# Fitting an antibody to a Sel1 repeat protein

The antibody Fv in this study covers a mostly helical surface on a bacterial Sel1 repeat family protein, where tryptophan and tyrosine rings lie among acidic side chains and a pair of neighbouring arginines. Every structure and effect described here comes from a model's prediction of the interface, and none is measured.

Target sequence: MSDHNEALKSALELERSGDWDAAHKIVQGIESPESYGIHAYLHRKEGDEANAQYWYRRAGNAMPTCSLETEWSELRARLASES

Starting design: VH: QVQLQESGPGLVKPSETLSLTCTVSGGSISSSIYWWGWIRQPPGKGLEWIGSIFYNGNTDYNPSLKSRVTISVDTSKNQFSLKMNSMTAADTAVYYCAREARSDLGSRNSPPSDYFDYWGQGTLVTVSS VL: QSALTQPPSVSGAPGQRVAISCTGSSANVGGRRGVHWYQQLPRTAPKLLIYGSSKRPSGVPDRFSGSQSGTSASLVITGLQPEDEADYFCQSVVGIIIVIVFGTGTKVTVL

Computed backbone of the complex, before any changes:
């Protein structure tokens, strides 16, 4: 819901700054389609396709074919539109 | 406590479409935590996952059945449904609906493995002319 | 569909220990993904018995225990009771695309 929105923005910024583990901890604690989408992205970025596939499924999304940079921007934009 | 109940016809003619509905009570189908699944069991045989649905309408299907299966959800009725086209005698089975829950075993190196914590009673569907 | 392999049957006298194996292949990710177990009493729906390889839901007696090593999992019943006579199925997920797969099933007979 909207209460998790700032935490999820922080997860995306932490990941961009190189702190994958901190980003991962945030999304592990939040049960929402938006969190699952970021969680999926984190595993796609690290190359763990099986884990990524699980979290894309939970998000209700197919695994993207776009670049990781494009996906990050789309995820971030969704959080802005939900605030 | 969550309960699931299958409903629909017990007899289907060959080549026709099976249509079943699962009614969820004691909890909401609109959950970001759970998926909702269909599983079948031919008489005297094992269990086969058919597919699952998330409350937003997104589905995931057993690849062996995907071409003839459609699962849908009606959140206003707290129900989800199964349609299976082109039924044959091999499709005679007890059909169950179930709630799909996430395992806590997920980690950085290992995805969770979903399981089914609540099941309906099942309904026998016989395919016969 | 890839299956998880179980022995077709096991048997034991009341009070004895029985073990049921659930074996994946190297192509399966069952060993990494957690294995779940279901009990199916005659003419009833399956019931969750063990999840996450070793965790028991509320109401399941502690004589039921599960473990996992590699691509193989085991369900152990100690202190076997007549009411434990049932079919037991393991379940996990396999492949890169998530596919939910049940084991071939094991009939437990209480002698």
């Amino acid at each position: 819901m909207s209460d998790h929105n700032e935490a999820l923005k922080s997860a995306l910024e932490l990941e961009r700054s190189g702190d994958w583990d901190a980003a991962h901890k945030i999304v592990q604690g939040i049960e929402s389609p938006e969190s699952y989408g970021i969680h999926a992205y984190l595993h796609r970025k690290e190359g763990d396709e099986a884990n990524a596939q699980y979290w894309y499924r939970r998000a209700g999304n197919a695994m993207p074919t776009c670049s990781l940079e494009t996906e990050w921007s789309e995820l971030r934009a969704r959080l802005a539109s939900e605030s | 406590q969550v309960q699931l109940q299958e409903s629909g016809p017990g007899l289907v003619k060959p080549s026709e479409t099976l249509s079943l509905t699962c009614t969820v009570s004691g909890g909401s189908i609109s959950s970001s935590i759970y998926w909702w699944g269909w599983i079948r069991q031919p008489p005297g045989k094992g269990l086969e996952w058919i597919g699952s649905i998330f409350y937003n309408g997104n589905t995931d299907y057993n690849p062996s059945l995907k071409s003839r299966v459609t699962i849908s959800v009606d959140t206003s009725k707290n129900q989800f449904s199964l349609k299976m086209n082109s039924m044959t005698a091999a499709d005679t089975a007890v059909y169950y609906c179930a709630r799909e829950a996430r395992s806590d075993l997920g980690s950085r190196n290992s995805p969770p493995s979903d399981y089914f914590d609540y099941w309906g009673q099942g309904t026998l569907v016989t395919v016969s002319s | 569909q890839s299956a998880l392999t179980q022995p077709p049957s096991v048997s034991g006298a009341p009070g004895q220990r029985v073990a049921i194996s659930c074996t994946g292949s190297s192509a399966n990710v069952g060993g990494r993904r957690g294995v779940h177990w279901y009990q199916q009493l005659p003419r009833t729906a399956p019931k969750l018995l063990i999840y996450g390889s070793s965790k028991r839901p509320s109401g399941v007696p502690d004589r039921f225990s599960g473990s996992q090593s590699g691509t193989s999992a085991s369900l152990v019943i100690t202190g076997l009771q007549p009411e434990d006579e049932a079919d037991y199925f393991c379940q996990s997920v396999v492949g890169i695309i998530i596919v939910i797969v049940f084991g071939t099933g094991t009939k437990v007979t209480v002698l």

Binder residues carry H: for the heavy chain or L: for the light chain, and target residues have no prefix. Numbering runs sequentially along each chain, without an antibody numbering scheme. Each round makes one or more substitutions in the reference, meaning the best design so far.

## CDR-L3, CDR-H2 and CDR-H3

Round 1 makes L:I97P in CDR-L3, and the model finds the variant less likely to bind than the starting design. L:Ile97 only grazes Gln53, and the proline variant cannot be placed reliably on the target. Proline restricts the backbone and might disturb the loop, but so slight a contact does not explain the loss.

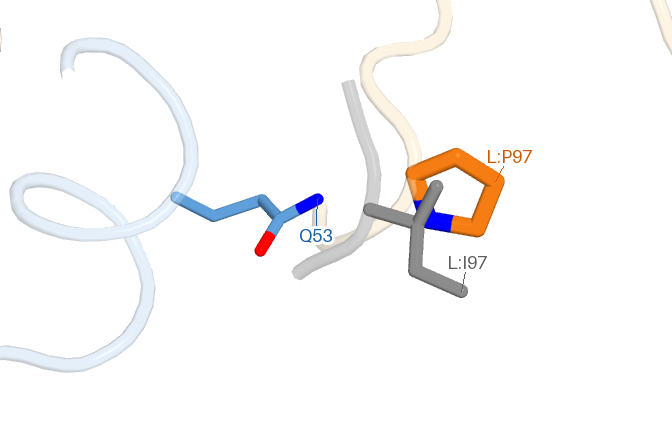
L:I97P beside Gln53, with the old side chain in gray, the new one in orange and the target in blue. Only one of the repeated predictions is pictured each time, with dashes for its possible hydrogen bonds; the text goes by what most predictions agree on, which may be fewer bonds.

Round 2 tries H:F54Q in CDR-H2, which makes predicted binding far less likely. H:Phe54 just brushes Arg58, yet exchanging its ring for a flexible amide leaves the binder's position uncertain. The direct contact gives little clue to an effect this large.

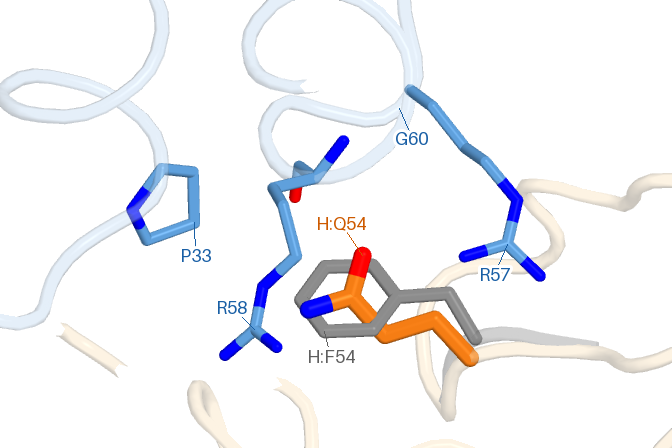
H:F54Q laid onto the earlier pose, near Pro33, Arg57, Arg58 and Gly60.

In round 3, H:P111A in CDR-H3 lowers the modelled chance of binding. H:Pro111 rests against Ala50, Asn51 and Tyr54, whereas the alanine variant has no dependable pose. Alanine offers less packing surface and allows more backbone freedom, and either could contribute.

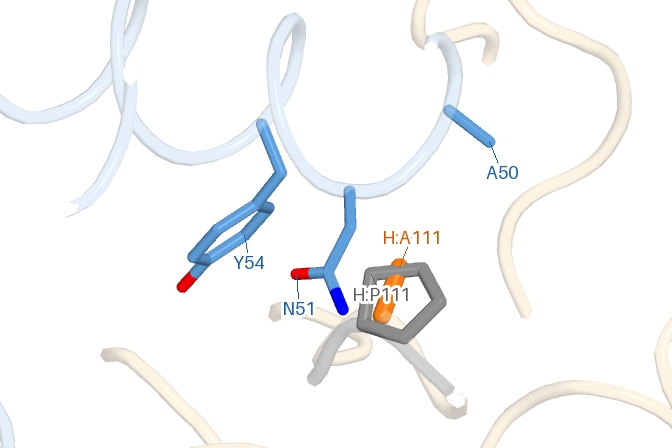
H:P111A with Ala50, Asn51 and Tyr54.

Round 4 combines H:S107N + H:R108L in the same loop, and by the model the pair is far less likely to bind. Both original residues hydrogen-bond to Asn51 through their backbones, and H:Arg108 also lies against Trp20 and forms salt bridges with Asp21 and Glu46. The variant's contacts are too uncertain to read. Leucine cannot pair with those acids, which is a plausible cause, although neither substitution is tested alone.

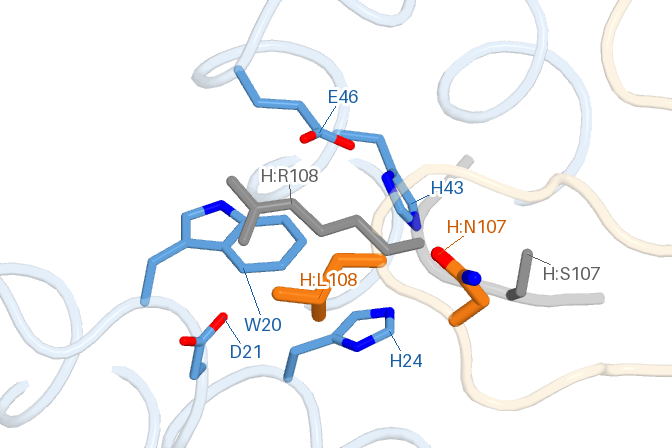
H:S107N + H:R108L near Trp20, Asp21, His24, His43 and Glu46.

Round 5 returns to CDR-H2 with H:F54K, and binding becomes far less likely in the prediction. The faint contact with Arg58 gives way to an unsettled pose. Repulsion between lysine and arginine is conceivable, but neutral glutamine also fares badly in this reference, so charge cannot be the whole explanation.

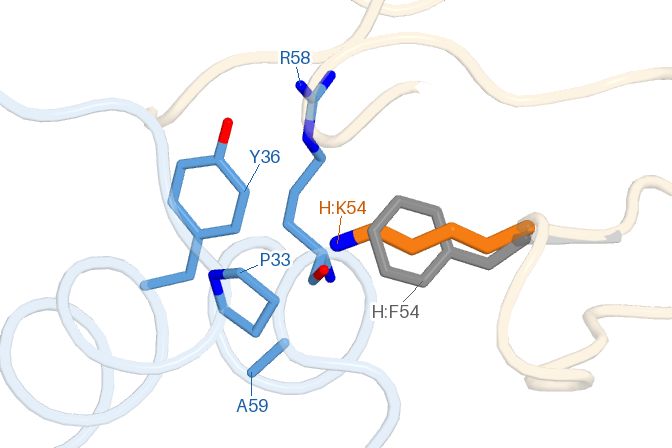
H:F54K laid onto the earlier pose, near Pro33, Tyr36, Arg58 and Ala59.

## CDR-L1 and the surface around Arg58

With L:R33V in CDR-L1, round 6 leaves the predicted likelihood of binding about the same. L:Arg33 scarcely reaches Ala50, and valine makes no lasting target contact, so the arginine appears to contribute little. The starting design remains the reference.

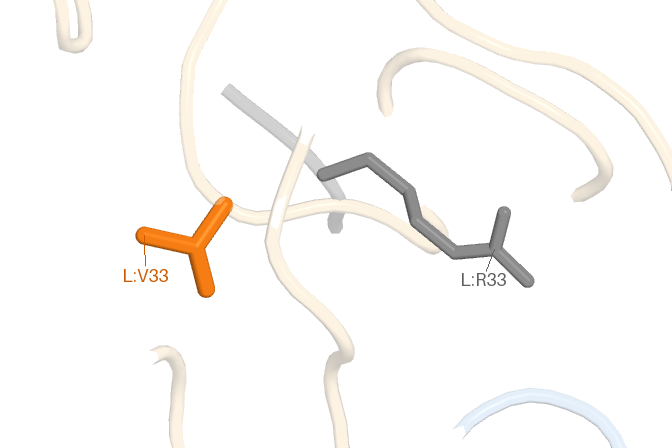
L:R33V with the old binder laid onto the new pose and no target residue close enough to draw.

Round 7 introduces H:R102P in CDR-H3, and the model judges it more likely to bind. H:Arg102 forms a salt bridge with Glu31 and packs against Tyr54, Trp55 and Arg58, but it also holds its positive charge close to that of Arg58. Proline keeps only the packing against Arg58. Elsewhere, the H:Ser32 backbone gains a hydrogen bond to Arg58 and L:Arg32 gains a salt bridge with Asp48, while H:Asp114 loses its bridge with Arg58.

Relief of repulsion, perhaps with a stiffer loop, may outweigh the lost contacts. A residue that makes a salt bridge can still be a poor match for its other neighbours. H:R102P is carried forward in the new reference.

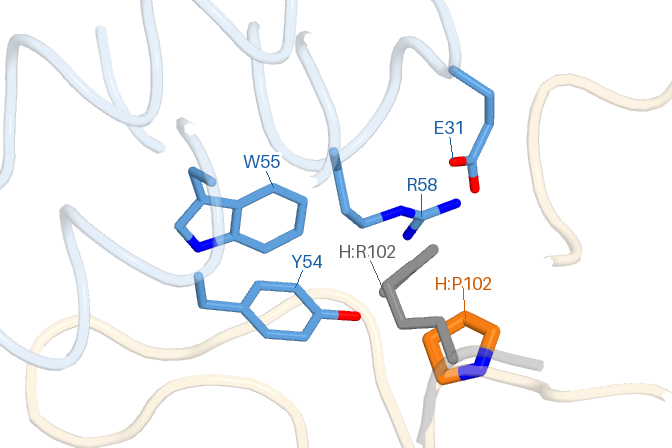
H:R102P among Glu31, Tyr54, Trp55 and Arg58.

Round 8 changes CDR-H1 with H:I33S + H:W35Y, and the computed prospect of binding hardly moves. Serine keeps the backbone hydrogen bond to Arg58 but gives up isoleucine's packing against Glu31. Tyrosine lies against Arg57 as tryptophan does and adds a hydrogen bond to its backbone. H:Phe54 and H:Asn56 pick up contacts with Gly60, while H:Ser32 loses the hydrogen bonds it makes to Glu31 and Tyr36 in the reference. Gains and losses may cancel, and the pair is not kept.

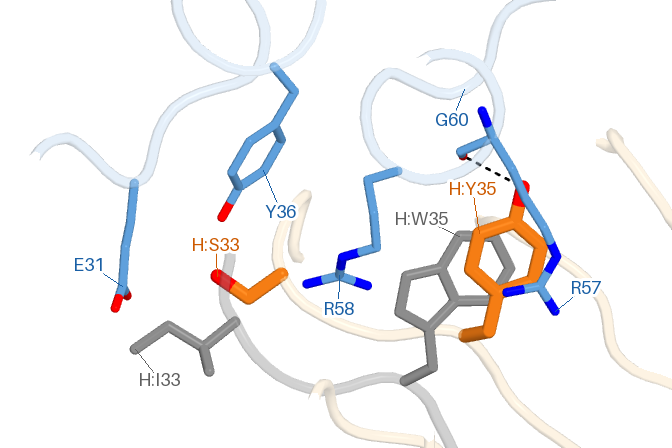
H:I33S + H:W35Y with Glu31, Tyr36, Arg57, Arg58 and Gly60.

## Around Asp21, Gly60 and Arg57

Round 9 makes H:G106D + H:R108K in CDR-H3, giving a design that the model rates less likely to bind. The backbone hydrogen bond from H:Gly106 to Gln28 disappears, and aspartate rests against Trp55 instead. Lysine retains the contacts with Trp20 and Asp21 but loses those with Glu46 and Asn51. Farther away, H:Phe54 meets Gly60 and H:Ser32 loses its hydrogen bonds to Glu31, Tyr36 and Arg58. Arginine's broad guanidinium group may span the acids better than lysine's amine, though either substitution could cause the decline.

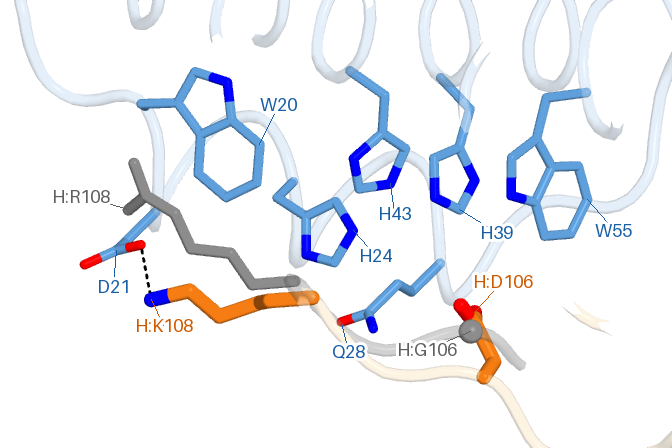
H:G106D + H:R108K with target residues including Trp20, Asp21, Gln28 and Trp55.

In round 10, H:N58Q + L:I96L reduces the predicted likelihood of binding. In CDR-H2, glutamine sits against Gly60 just as asparagine does, while in CDR-L3 the packing moves from Glu49 to Ala50. H:Phe54 and H:Asn56 gain contacts with Gly60, and H:Ser32 trades its hydrogen bonds to Glu31, Tyr36 and Arg58 for packing against Pro33. Even conservative substitutions seem able to shift contacts in another loop, though their separate effects are unknown here.

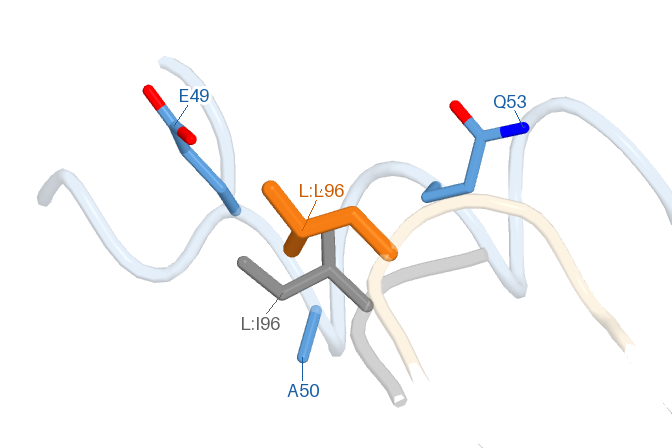
L:I96L beside Glu49, Ala50 and Gln53.

Round 11 places H:E100Y in CDR-H3, and binding is less likely by the model. H:Glu100 forms a salt bridge with Arg57, whereas tyrosine finds no stable partner on the target. The same H:Ser32 hydrogen bonds are lost again. The simplest inference is that Arg57 is better served by a negative charge at this position. The reference still carries only H:R102P.

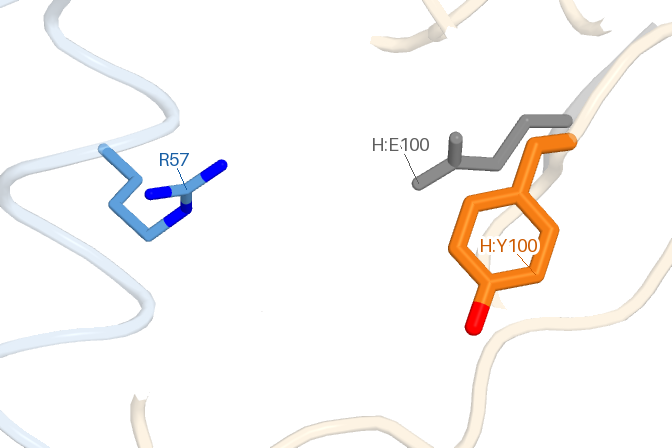
H:E100Y next to Arg57.

## CDR-H2 and the light-chain loops

Round 12 combines H:F54Q + L:I97P, and the model finds the result more likely to bind. H:Gln54 only skims Arg58, much like phenylalanine. L:Ile97 has no persistent target contact in this reference, but proline packs against Gln53. On either side of it, L:Ile96 gains packing against Ala50 and the L:Ile98 backbone gains a hydrogen bond to Gln53.

Each substitution is unfavorable alone in the starting design, so context matters. The new contacts suggest a better-seated CDR-L3, but they do not show whether the reversal depends on the pairing, on H:Pro102 or on both. Both substitutions join the reference.

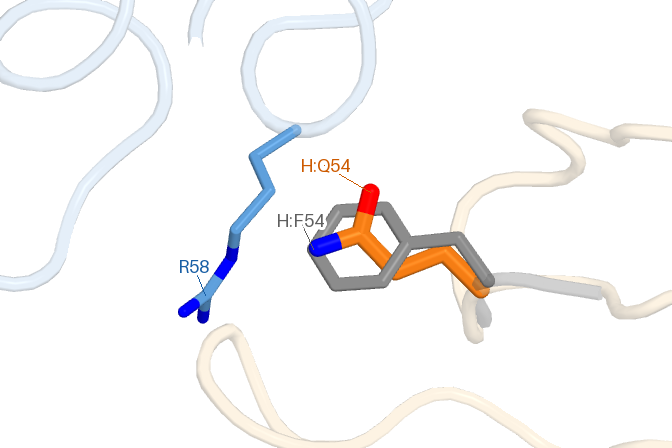
H:F54Q beside Arg58.

Round 13 tests L:V93D in CDR-L3, which the model considers about as likely to bind as the reference. Neither valine nor aspartate holds a contact with the target. L:Pro97 and L:Ile98 lose their contacts with Gln53 at no clear cost, which cautions against crediting those contacts alone for the previous gain. The substitution is not retained.

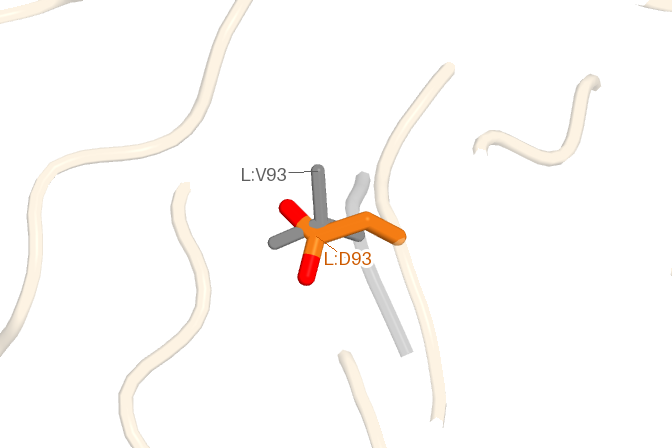
L:V93D, with no target residue near enough to draw.

In round 14, L:K55N in CDR-L2 leaves the modelled chance of binding essentially unchanged. Neither side chain engages the target consistently, so this positive charge probably matters little to the interface. The reference keeps its lysine.

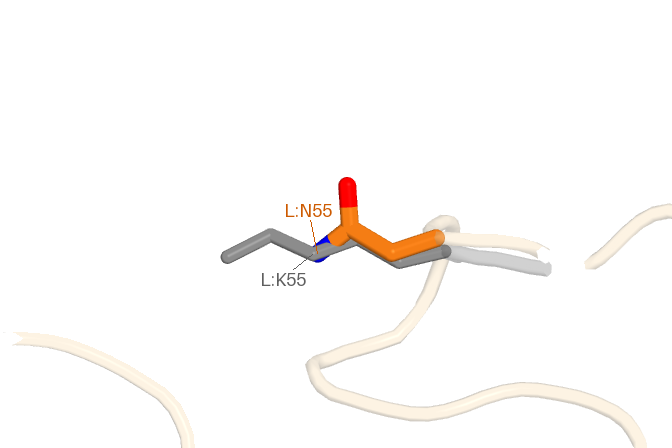
L:K55N, with no target residue within drawing range.

## Around Gln28 and Gln53

Round 15 makes H:G106H in CDR-H3, and predicted binding becomes less likely. Histidine preserves the backbone hydrogen bond to Gln28, but the surrounding contacts shift. H:Leu105 gains packing against Trp55 and H:Arg108 against His24, while H:Pro111 exchanges Tyr54 for Ala50. H:Ser107 loses its hydrogen bond to Asn51, and L:Pro97 leaves Gln53. Glycine may allow a loop shape that larger residues disturb, a reading also consistent with the aspartate in round 9.

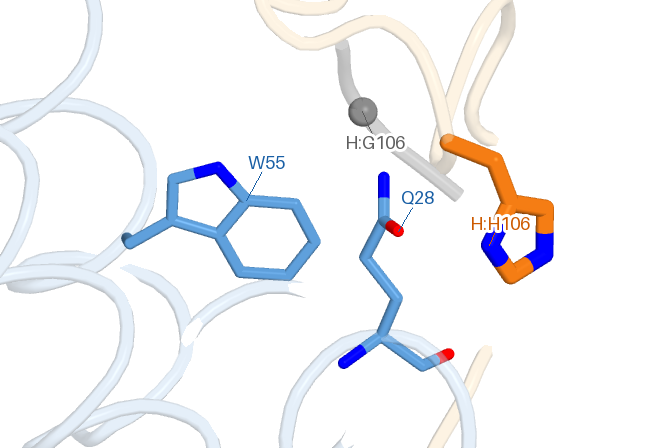
H:G106H with Gln28 and Trp55.

Round 16 pairs L:G34S + L:I98S, and the variant is less likely to bind, according to the model. Position L:34 in CDR-L1 has no regular target contact before or after. In CDR-L3, L:Ser98 keeps the backbone hydrogen bond to Gln53 and adds one from its side chain, but loses isoleucine's packing against Arg57. An added hydrogen bond may not repay lost nonpolar contact, though an indirect effect of L:G34S cannot be excluded. The reference stands.

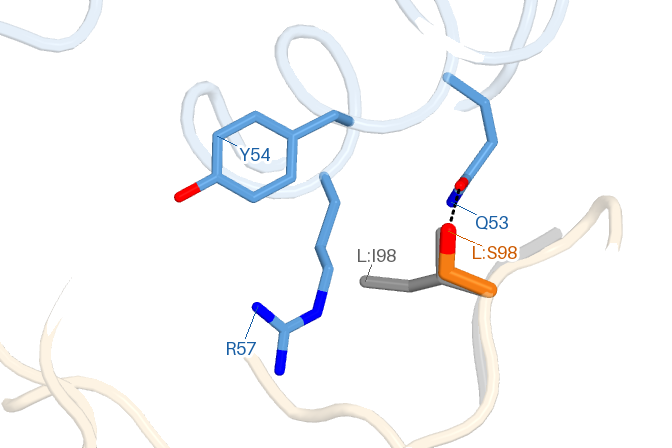
L:I98S with Gln53, Tyr54 and Arg57.

## The interface as a whole

The best design comes from round 12 and carries H:F54Q + H:R102P + L:I97P. By the model it is far more likely to bind than the starting design, and its interface is predicted with moderate confidence.

Final design: VH: QVQLQESGPGLVKPSETLSLTCTVSGGSISSSIYWWGWIRQPPGKGLEWIGSIQYNGNTDYNPSLKSRVTISVDTSKNQFSLKMNSMTAADTAVYYCAREAPSDLGSRNSPPSDYFDYWGQGTLVTVSS VL: QSALTQPPSVSGAPGQRVAISCTGSSANVGGRRGVHWYQQLPRTAPKLLIYGSSKRPSGVPDRFSGSQSGTSASLVITGLQPEDEADYFCQSVVGIPIVIVFGTGTKVTVL

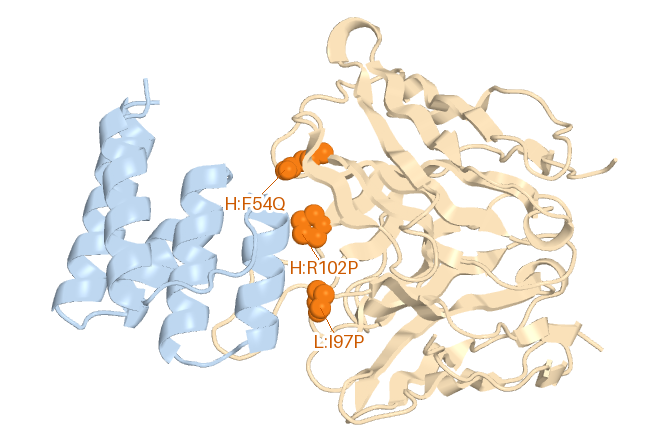
The whole final complex, with the target in pale blue, the binder in pale orange and the side chains changed by H:F54Q + H:R102P + L:I97P as orange spheres.

The predictions favor a binder that matches this target's charges locally. Arg57 takes acidic partners at H:Asp60, H:Glu100 and H:Asp114, with packing from an aromatic ring at H:35 and from nonpolar L:Ile98. The target's acids take arginines, with H:Arg108 bridging Asp21 and Glu46 beside Trp20, and L:Arg32 pairing with Asp48. Next to Arg58, proline is preferred to arginine at H:102.

Loop shape also appears important. The favored CDR-H3 keeps H:Gly106 by Gln28, backbone hydrogen bonds to Asn51, and H:Pro111 and H:Pro112 over the patch formed by Tyr54 and Trp55. CDR-H1 adds hydrogen bonds to Glu31, Tyr36 and Arg58, and CDR-L3 lays nonpolar side chains along Glu49, Ala50 and Gln53. H:Gln54 and L:Pro97 are supported only as a pair in a design that already has H:Pro102.

The modelled results argue against a bulky residue at H:106, trimming H:Pro111 to alanine or removing the acid at H:100. Less directly, because the evidence comes from paired substitutions, they discourage replacing H:Arg108 or making L:Ile98 small and polar. The substitutions tried at L:33, L:93 and L:55, which make little or no target contact, are tolerated but bring no predicted gain.